The binder covers a surface built from several β-strands and their connecting loops on a Big-1 domain-containing protein from Candidatus Portnoybacteria. This surface combines an open strand edge, hydrophobic patches and a cluster of acidic side chains. The binder is a 70-residue miniprotein with one strand and two helices. All structures and binding effects here are computed predictions, however believable, and none is measured.

Target: MMAMGQKGEDEMAYDNRQKQQQQQFRIEVDANEIVHLKDDEFEGTITVTLTRGNRAVSGQQVQVFLAGHPLGESMQTDGNGKIVKDFSITTSAKSISIEAQNVGFATRGKKFIDLPRPQKETKEKSKPPAKIIPHESGSAGEYTITFQVLAKDDSPVSKAKISICDPKGQCDLKPTDKLGIATYKTKFTEHEKVLKAHVLGSNVETWINLFNRKEAPQ

Starting binder: QKKKKISVRALPQSNGEAYKLYRAMRRRLAKLRKSGSKEDRKEYRALLKIYLEMRKALLYIQEIEEALAR

Co-folded model of the target and the binder:
């Protein structure tokens, strides 16, 4: 229950954020129904959703990229603001990027996905991730956030791939070290920065909100 | 060649019923892969063989259709 007017600064920051989201394009990309055909060959579907102010944007040209390469020609979004594009990829990589660019605009969406390889043949000994623990430290103008990935028995999960996304859908991919730790640096915004972290190939995720930090760098 | 390590291709798109079935099979394969059951793994392997045969047939038919349209 919001108190009216008595939390003016927090409410103003929240209101400005909602207005900016309504005025800007937002692109979401996802890759679904990925099948391993043979060797290094995969097939699947990329879905793009383009919105502005939470409304679908139809008729807009969008270029899709798969692993940094253009995936065919740009296409127009349909009446629901969507593009569906089937792809084939041959790669030895375990994870790839998918990206969509609103042609003529700076708006981009990017996501990292795991390819469904038969990983058991490599005899990986790492335990499944069970949780992510964020820790932060701050200095003037910049925060360092560590994400520690642990298994169910609290042992570290090394070489896990963490996707860290900002509210605009821009994501970075970071591997964990021997202690299960991935490090991410970001500049502090005075009011709010929300990060979502997700371990690829699992349902393990967490988030951290930087607006409540004491001694926020000024 | 370092760039031959990654090859990316947009697949042909069609609204035909054969292609709808093809995509539905892909969805089923993706679901079966996520299951841990022994029966679902067996079904996955069997369905993948059918999927690969259908893929060959659809690509062949598409090749013929493109040749006839010329």
């Amino acid at each position: 229950m919001m108190a009216m007017g008595q939390k003016g600064e927090d409410e103003m920051a929240y209101d400005n954020r909602q207005k900016q989201q309504q005025q800007q394009f937002r692109i979401e990309v996802d890759a679904n129904e990925i099948v391993h055909l043979k060797d290094d060959e995969f097939e699947g579907t990329i879905t793009v959703t383009l919105t502005r102010g939470n409304r679908a944007v139809s008729g807009q040209q969008v270029q899709v990229f798969l692993a940094g390469h253009p995936l065919g020609e740009s296409m127009q979004t349909d009446g629901n603001g969507k593009i569906v594009k089937d792809f084939s990829i041959t790669t030895s990589a375990k994870s790839i990027s998918i990206e969509a660019q609103n042609v003529g605009f700076a708006t981009r969406g990017k996501k990292f996905i795991d390819l469904p390889r038969p990983q058991k043949e490599t005899k990986e000994k790492s335990k499944p991730p069970a949780k992510i623990i964020p820790h932060e430290s701050g200095s003037a103008g910049e925060y360092t956030i560590t994400f520690q990935v642990l298994a169910k028995d609290d042992s570290p999960v090394s070489k896990a791939k963490i996707s860290i996304c900002d509210p605009k859908g821009q994501c970075d991919l970071k591997p964990t070290d021997k202690l299960g730790i991935a490090t991410y640096k970001t500049k502090f915004t005075e009011h709010e920065k929300v990060l979502k972290a997700h371990v690829l190939g699992s349902n393990v995720e967490t988030w951290i909100n930087l607006f409540n930090r004491k001694e926020a760098p000024q | 060649q370092k760039k031959k390590k990654i090859s990316v291709r947009a697949l042909p798109q069609s609204n035909g019923e054969a292609y709808k079935l093809y995509r539905a099979m892909r969805r089923r394969l993706a679901k079966l892969r996520k299951s841990g059951s022994k029966e679902d793994r067996k079904e996955y392997r069997a369905l993948l063989k059918i999927y690969l045969e259908m893929r060959k047939a659809l690509l062949y038919i598409q090749e013929i259709e493109e040749a006839l349209a010329r």

At the start, the binder's strand pairs with the target's edge from Asp86 to Thr90. Its first helix lies over target Glu33, Val35 and Glu43, and its second reaches Leu37, Glu41 and Glu43. Edits always refer to binder residues.

The first variant combines Leu11→Ala and Leu48→Glu. Leu11, just past the strand, rests against target Glu43, Asp86, Phe87 and Ser88, while Leu48, in the second helix, grazes Val35 and His36. It ranks worse than the start. No reliable pose emerges, so new contacts are unknown, but shrinking one leucine and charging the other probably costs hydrophobic packing.

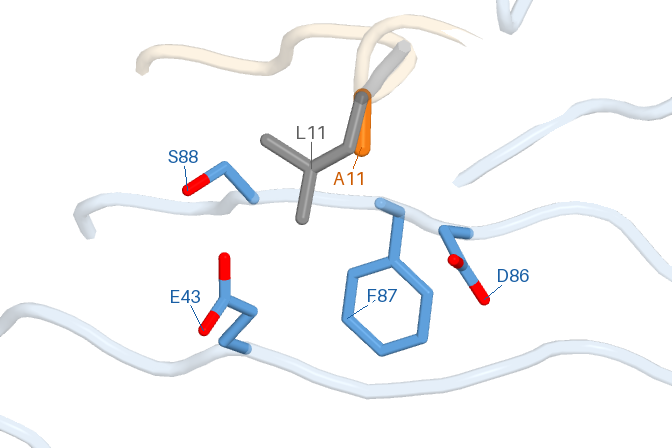
Leu11→Ala by target Glu43, Asp86, Phe87 and Ser88, with the old side chain gray, the new one orange and target residues blue. Each close-up shows one of several predicted models, with close polar atoms joined by dashes; the text counts only contacts that most of the models share.

Lys5→Leu changes a loop residue that skims target Thr90 to Ser92, and Leu11→Lys changes the leucine on Phe87. Computed binding goes down. Leu5 only brushes Thr90, and Lys11 keeps no stable contact, perhaps because a charged tip suits this partly nonpolar site poorly.

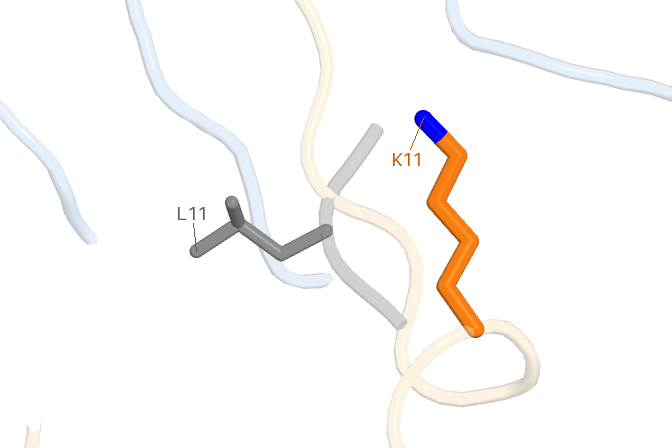
Leu11→Lys, with the old binder overlaid on the new pose and no target residue near enough to draw.

Tyr44→Phe and Lys56→Asp both sit in the second helix, where Tyr44 lightly touches target His36 and Lys56 has no lasting contact. The variant ranks better and becomes the running best, carrying both edits forward. Phe44 settles against target Val35, Asp56 stays off the interface, and binder Arg23 gains a salt bridge to Glu33. Losing the hydroxyl may help the ring fit a nonpolar patch, though either edit could be responsible.

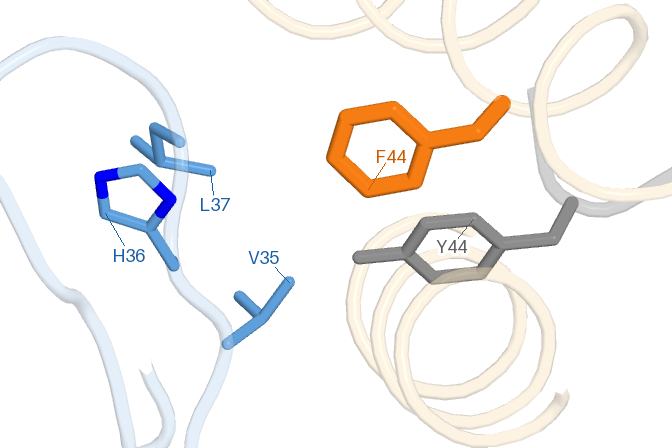
Tyr44→Phe near target Val35, His36 and Leu37.

Val8→Ile enlarges a strand residue lying on target Leu66, His69 and Ile89, and Leu52→Met replaces a second-helix residue at the fringe of Leu37 and Lys38. This ranks worse than the running best. Ile8 keeps the same partners and Met52 presses closer, but binder Arg23 loses Glu33 and Tyr19 loses its hydrogen bond to Asp86. Those distant losses may outweigh the added packing.

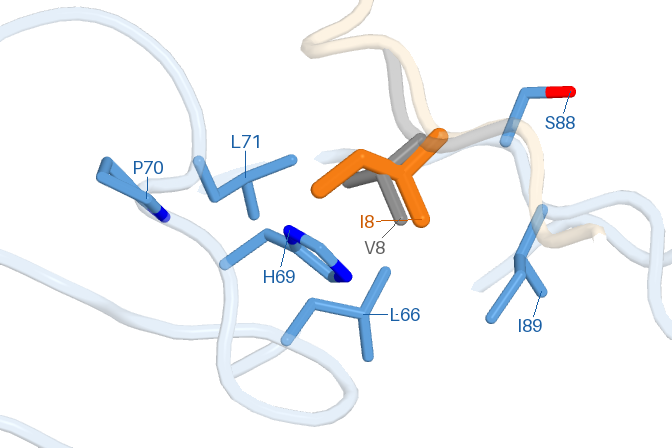
Val8→Ile among target Leu66, His69, Leu71 and Ile89.

Next come Leu11→Met, at the Phe87 site, and Arg33→Gln, in the first helix, where the arginine hydrogen-bonds to target His36 and the Leu37 backbone. Computed binding goes up sharply, and both edits join the running best. Met11 keeps the backbone bond to Asp86 and lies along Asp86, Phe87 and Ser88. Gln33 bonds to the backbone of target Ile34 and His36 and rests on Pro116. A flexible nonpolar chain and a compact amide plausibly fit these sites more closely, but their shares cannot be separated.

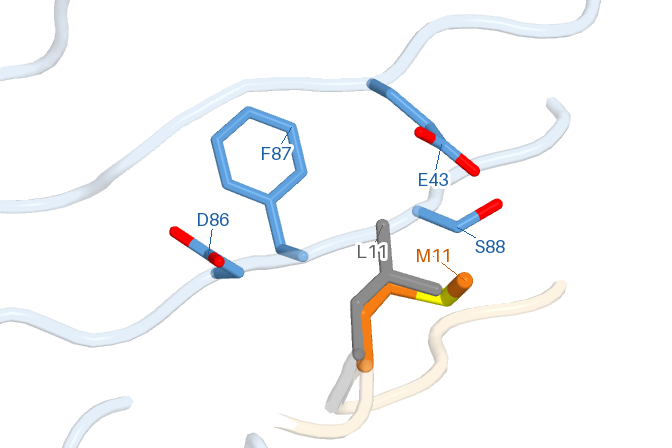
Leu11→Met beside target Glu43, Asp86, Phe87 and Ser88.

Ser7→Ala is paired with Val8→Ile. Ser7 bonds backbone to backbone with target Thr90, and Val8 now touches Leu71 as well as Leu66, His69 and Ile89. The ranking is about the same, so neither is kept. Ala7 preserves the bond, and Ile8 keeps all but Leu71. Isoleucine seems tolerable here, hinting that Met52 caused the earlier drop, although the background differs.

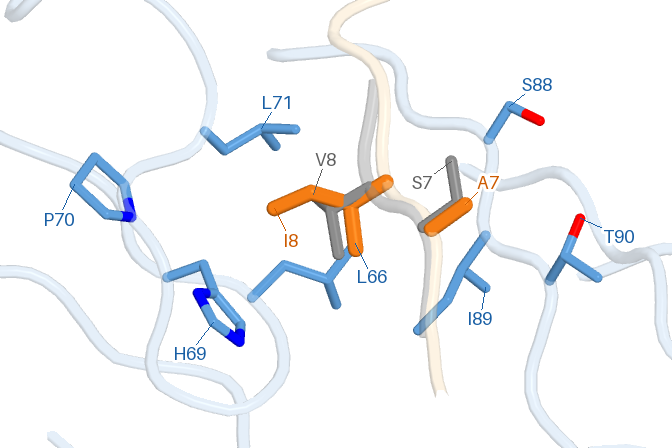
Ser7→Ala and Val8→Ile near target Thr90, Ile89, Leu66 and His69.

Ser7→Lys alters the same Thr90 partner, while Arg55→Ala removes second-helix salt bridges to target Glu41 and Glu43 and a hydrogen bond to Ser88. Computed binding goes down steeply. Lys7 retains the strand pairing, whereas Ala55 hardly reaches Glu43, so leaving the acidic pair without its arginine is the likelier cause.

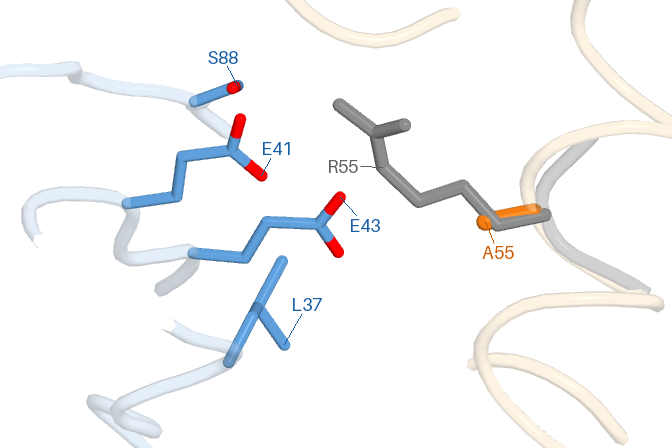
Arg55→Ala facing target Leu37, Glu41, Glu43 and Ser88.

Ala10→Arg replaces a small strand residue on target Leu71, and Arg23→Glu reverses a first-helix charge that bridges Glu33 and Asp86. The pair ranks far worse. Arg10 finds no steady partner, Glu23 sits close to Asp86, and binder Met11 loses its backbone bond. Charge repulsion and a poorly accommodated arginine could both contribute.

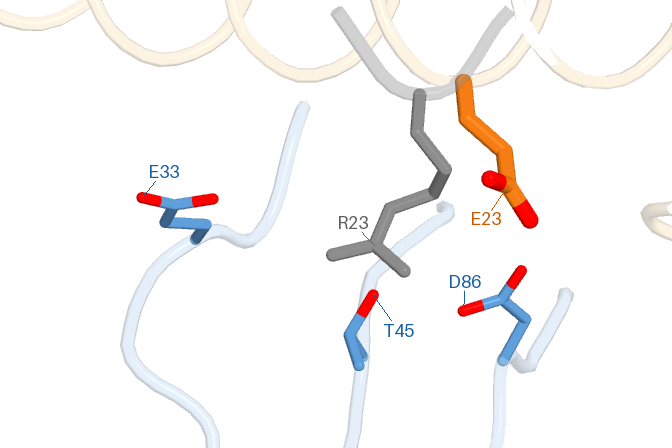
Arg23→Glu near target Glu33, Thr45 and Asp86.

Ile6→Asn changes a loop residue resting on target Ile89 and Thr91. With it comes Arg26→Glu, at a first-helix arginine that bridges Glu43 and Asp86, bonds to Thr45 and lies over Val35 and Gly44. Computed binding goes down a long way. The pose becomes uncertain, plausibly because an acid now faces acids while a hydrophobic contact turns polar.

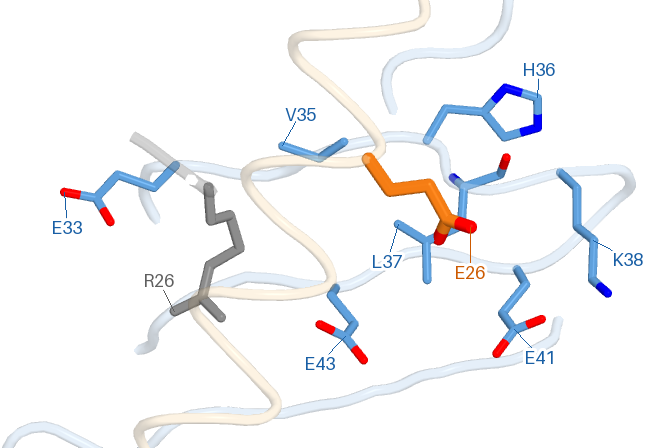
Arg26→Glu, overlaid on the earlier pose, near target Glu33, Val35, Glu41 and Glu43.

In Pro12→Arg with Leu52→Val, the loop proline only skirts target Asp86, and the leucine now leans on Leu37. The result ranks far worse. Neither new residue holds a contact, and the binder shifts, breaking the bond from its Ser7 to Thr90. Proline may brace the loop, and valine may be too short to reach Leu37.

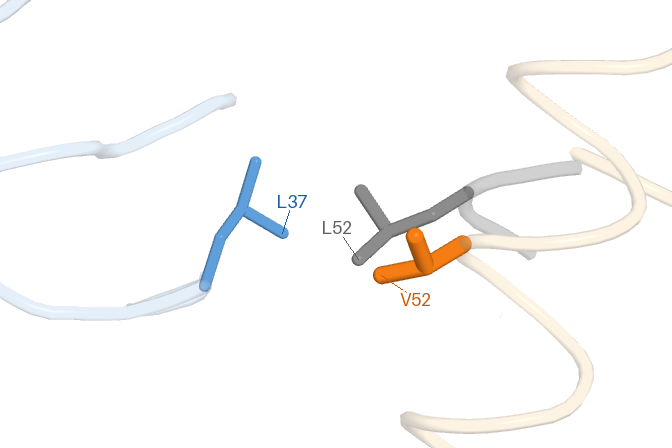
Leu52→Val opposite target Leu37.

Ser7→Ala returns at the Thr90 pairing, alongside Ala67→Glu at a second-helix position off the interface. Computed binding is essentially unchanged, and the running best stands. Ala7 again keeps the backbone bond and Glu67 makes no stable contact, so the serine hydroxyl appears dispensable.

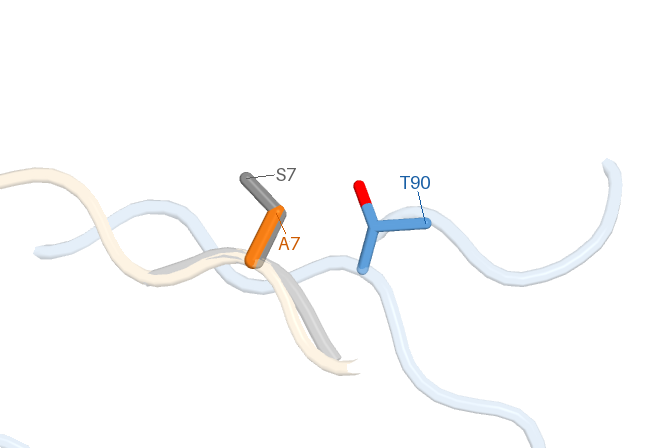
Ser7→Ala next to target Thr90.

Gln33→Leu removes the amide that bonds to the backbone of target Ile34 and His36. Tyr51→Gln replaces a second-helix ring that covers Leu37 and bonds to Glu43. Together they rank far worse. Leu33 keeps only Pro116, and Gln51 loses hold of the target. Both positions give up hydrogen bonding, and either could explain the fall.

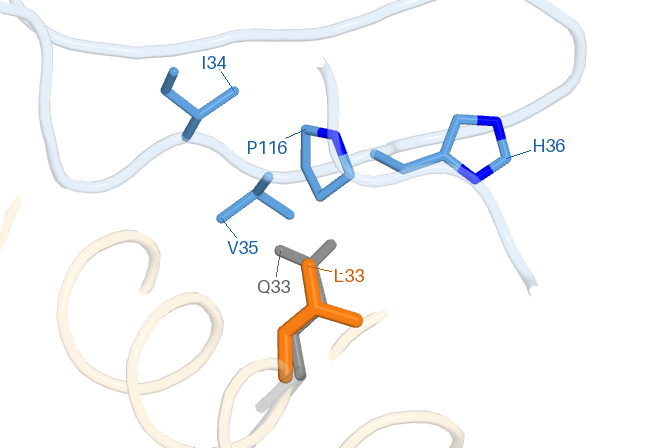
Gln33→Leu by target Ile34, Val35, His36 and Pro116.

Gln13→Met changes a loop residue bonded to the backbone of target Val84 and Asp86, and Arg23→Gln neutralizes the bridge to Glu33 and Asp86. Computed binding goes down. Met13 lies along Val84 to Asp86 without hydrogen bonds, and Gln23 scarcely meets Asp86. Nonpolar contact apparently cannot replace the lost polar ones.

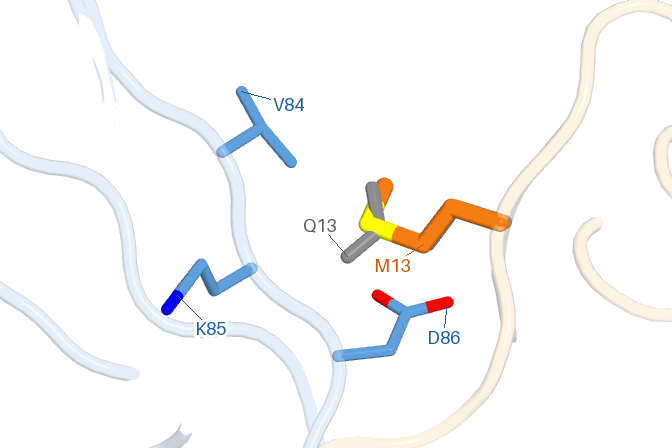
Gln13→Met along target Val84, Lys85 and Asp86.

Arg27→Pro replaces a first-helix salt bridge to target Glu33, and Gln33→Met replaces the amide at the Ile34 and His36 backbone. This variant ranks worse. Pro27 still touches Glu33, and Met33 contacts Val35, His36 and Pro116 without hydrogen bonding. Binder Arg26 also loses Glu43, possibly because proline distorts the helix next to it.

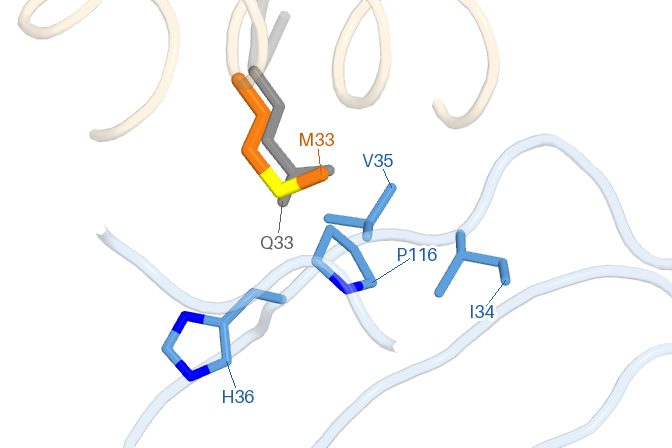
Gln33→Met against target Ile34, Val35, His36 and Pro116.

Arg9→Asn edits the strand residue paired with the backbone of target Ser88, while Arg23→Lys keeps a positive charge by Glu33 and Asp86. Computed binding goes down markedly. Asn9 adds hydrogen bonds to Ser88 and Thr90, but Lys23 bridges only Asp86, and binder Val8, Ala10 and Met11 each lose contact with a partner. Lysine may be unable to span the acids as arginine's broad tip does.

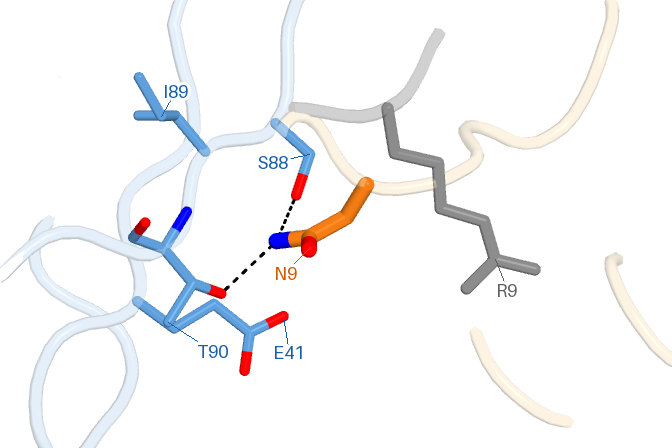
Arg9→Asn near target Glu41, Ser88, Ile89 and Thr90, with the old binder overlaid on the new pose.

The same arginines, at Ser88 and between the acids, are changed by Arg9→Gly and Arg23→Met. The design ranks far worse. Gly9 keeps the backbone bond, Met23 touches Asp86 without a salt bridge, and the same contacts along the strand disappear. Arg9 may support the strand in a way its own contacts do not reveal, though its effect is entangled with that of Arg23.

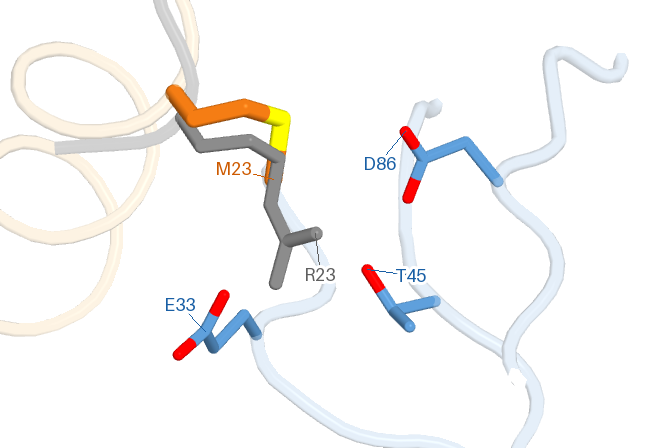
Arg23→Met beside target Glu33, Thr45 and Asp86.

Tyr19→Phe removes a first-helix hydroxyl bonded to target Asp86, and Gln33→His puts a ring in place of the amide bonded to Ile34 and His36. Computed binding goes down heavily. Phe19 has no lasting contact and His33 retains only Pro116, so lost hydrogen bonds at either site are a likely cause.

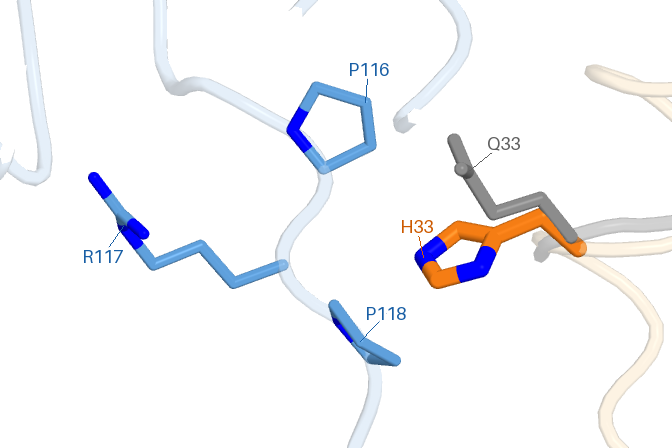
Gln33→His near target Pro116, Arg117 and Pro118, with the old binder overlaid on the new pose.

Ser7→Asp puts an acid at the Thr90 pairing, and Gln33→Arg restores the starting residue where glutamine meets Ile34, His36 and Pro116. The combination ranks far worse. Asp7 keeps the backbone bond and Arg33 bonds to His36 and Leu37 again, but binder Gln13 loses Asp86 and Arg23 loses Glu33. This fits a preference for glutamine at 33, although the added acid could also be at fault.

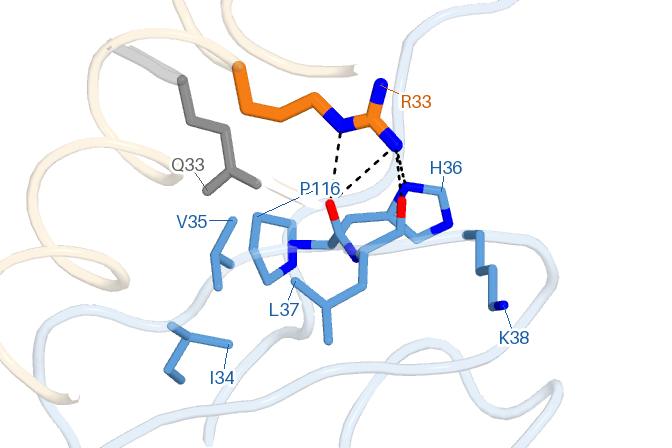
Gln33→Arg near target Ile34, His36, Leu37 and Pro116.

The best design overall carries Leu11→Met, Arg33→Gln, Tyr44→Phe and Lys56→Asp. It ranks far better than the start, and its interface is predicted with confidence.

Final binder: QKKKKISVRAMPQSNGEAYKLYRAMRRRLAKLQKSGSKEDRKEFRALLKIYLEMRDALLYIQEIEEALAR

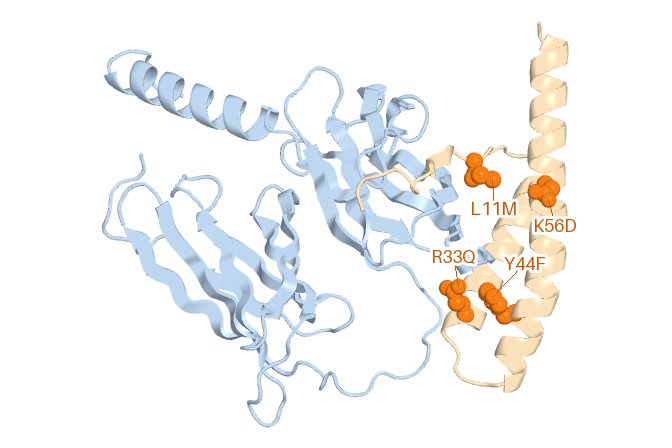
The final complex, with the target pale blue, the binder pale orange and side chains that differ from the start as orange spheres.

Since every variant changes two residues, preferences at single positions remain inferences. The predictions favor a binder whose residues 7, 9 and 11 pair backbone to backbone with target Thr90, Ser88 and Asp86. Position 7 accepts serine or alanine, while nonpolar Ile6, Val8, Ala10 and Met11 cover the surface around target Leu66, Leu71, Phe87 and Ile89. Arginines at binder positions 23, 26, 27 and 55 meet the acidic cluster of Glu33, Glu41, Glu43 and Asp86, supported by the hydroxyls of binder Tyr19, Tyr22 and Tyr51. Glutamines at 13 and 33 satisfy exposed target backbone, and binder Phe44, Leu48, Tyr51 and Leu52 cover target Val35 and Leu37.

The predictions disfavor replacing the interface arginines or Arg9, especially with acids facing the acidic cluster. They also argue against shrinking or charging the hydrophobic contacts, placing proline within the first helix, and trading hydrogen bonds for nonpolar bulk.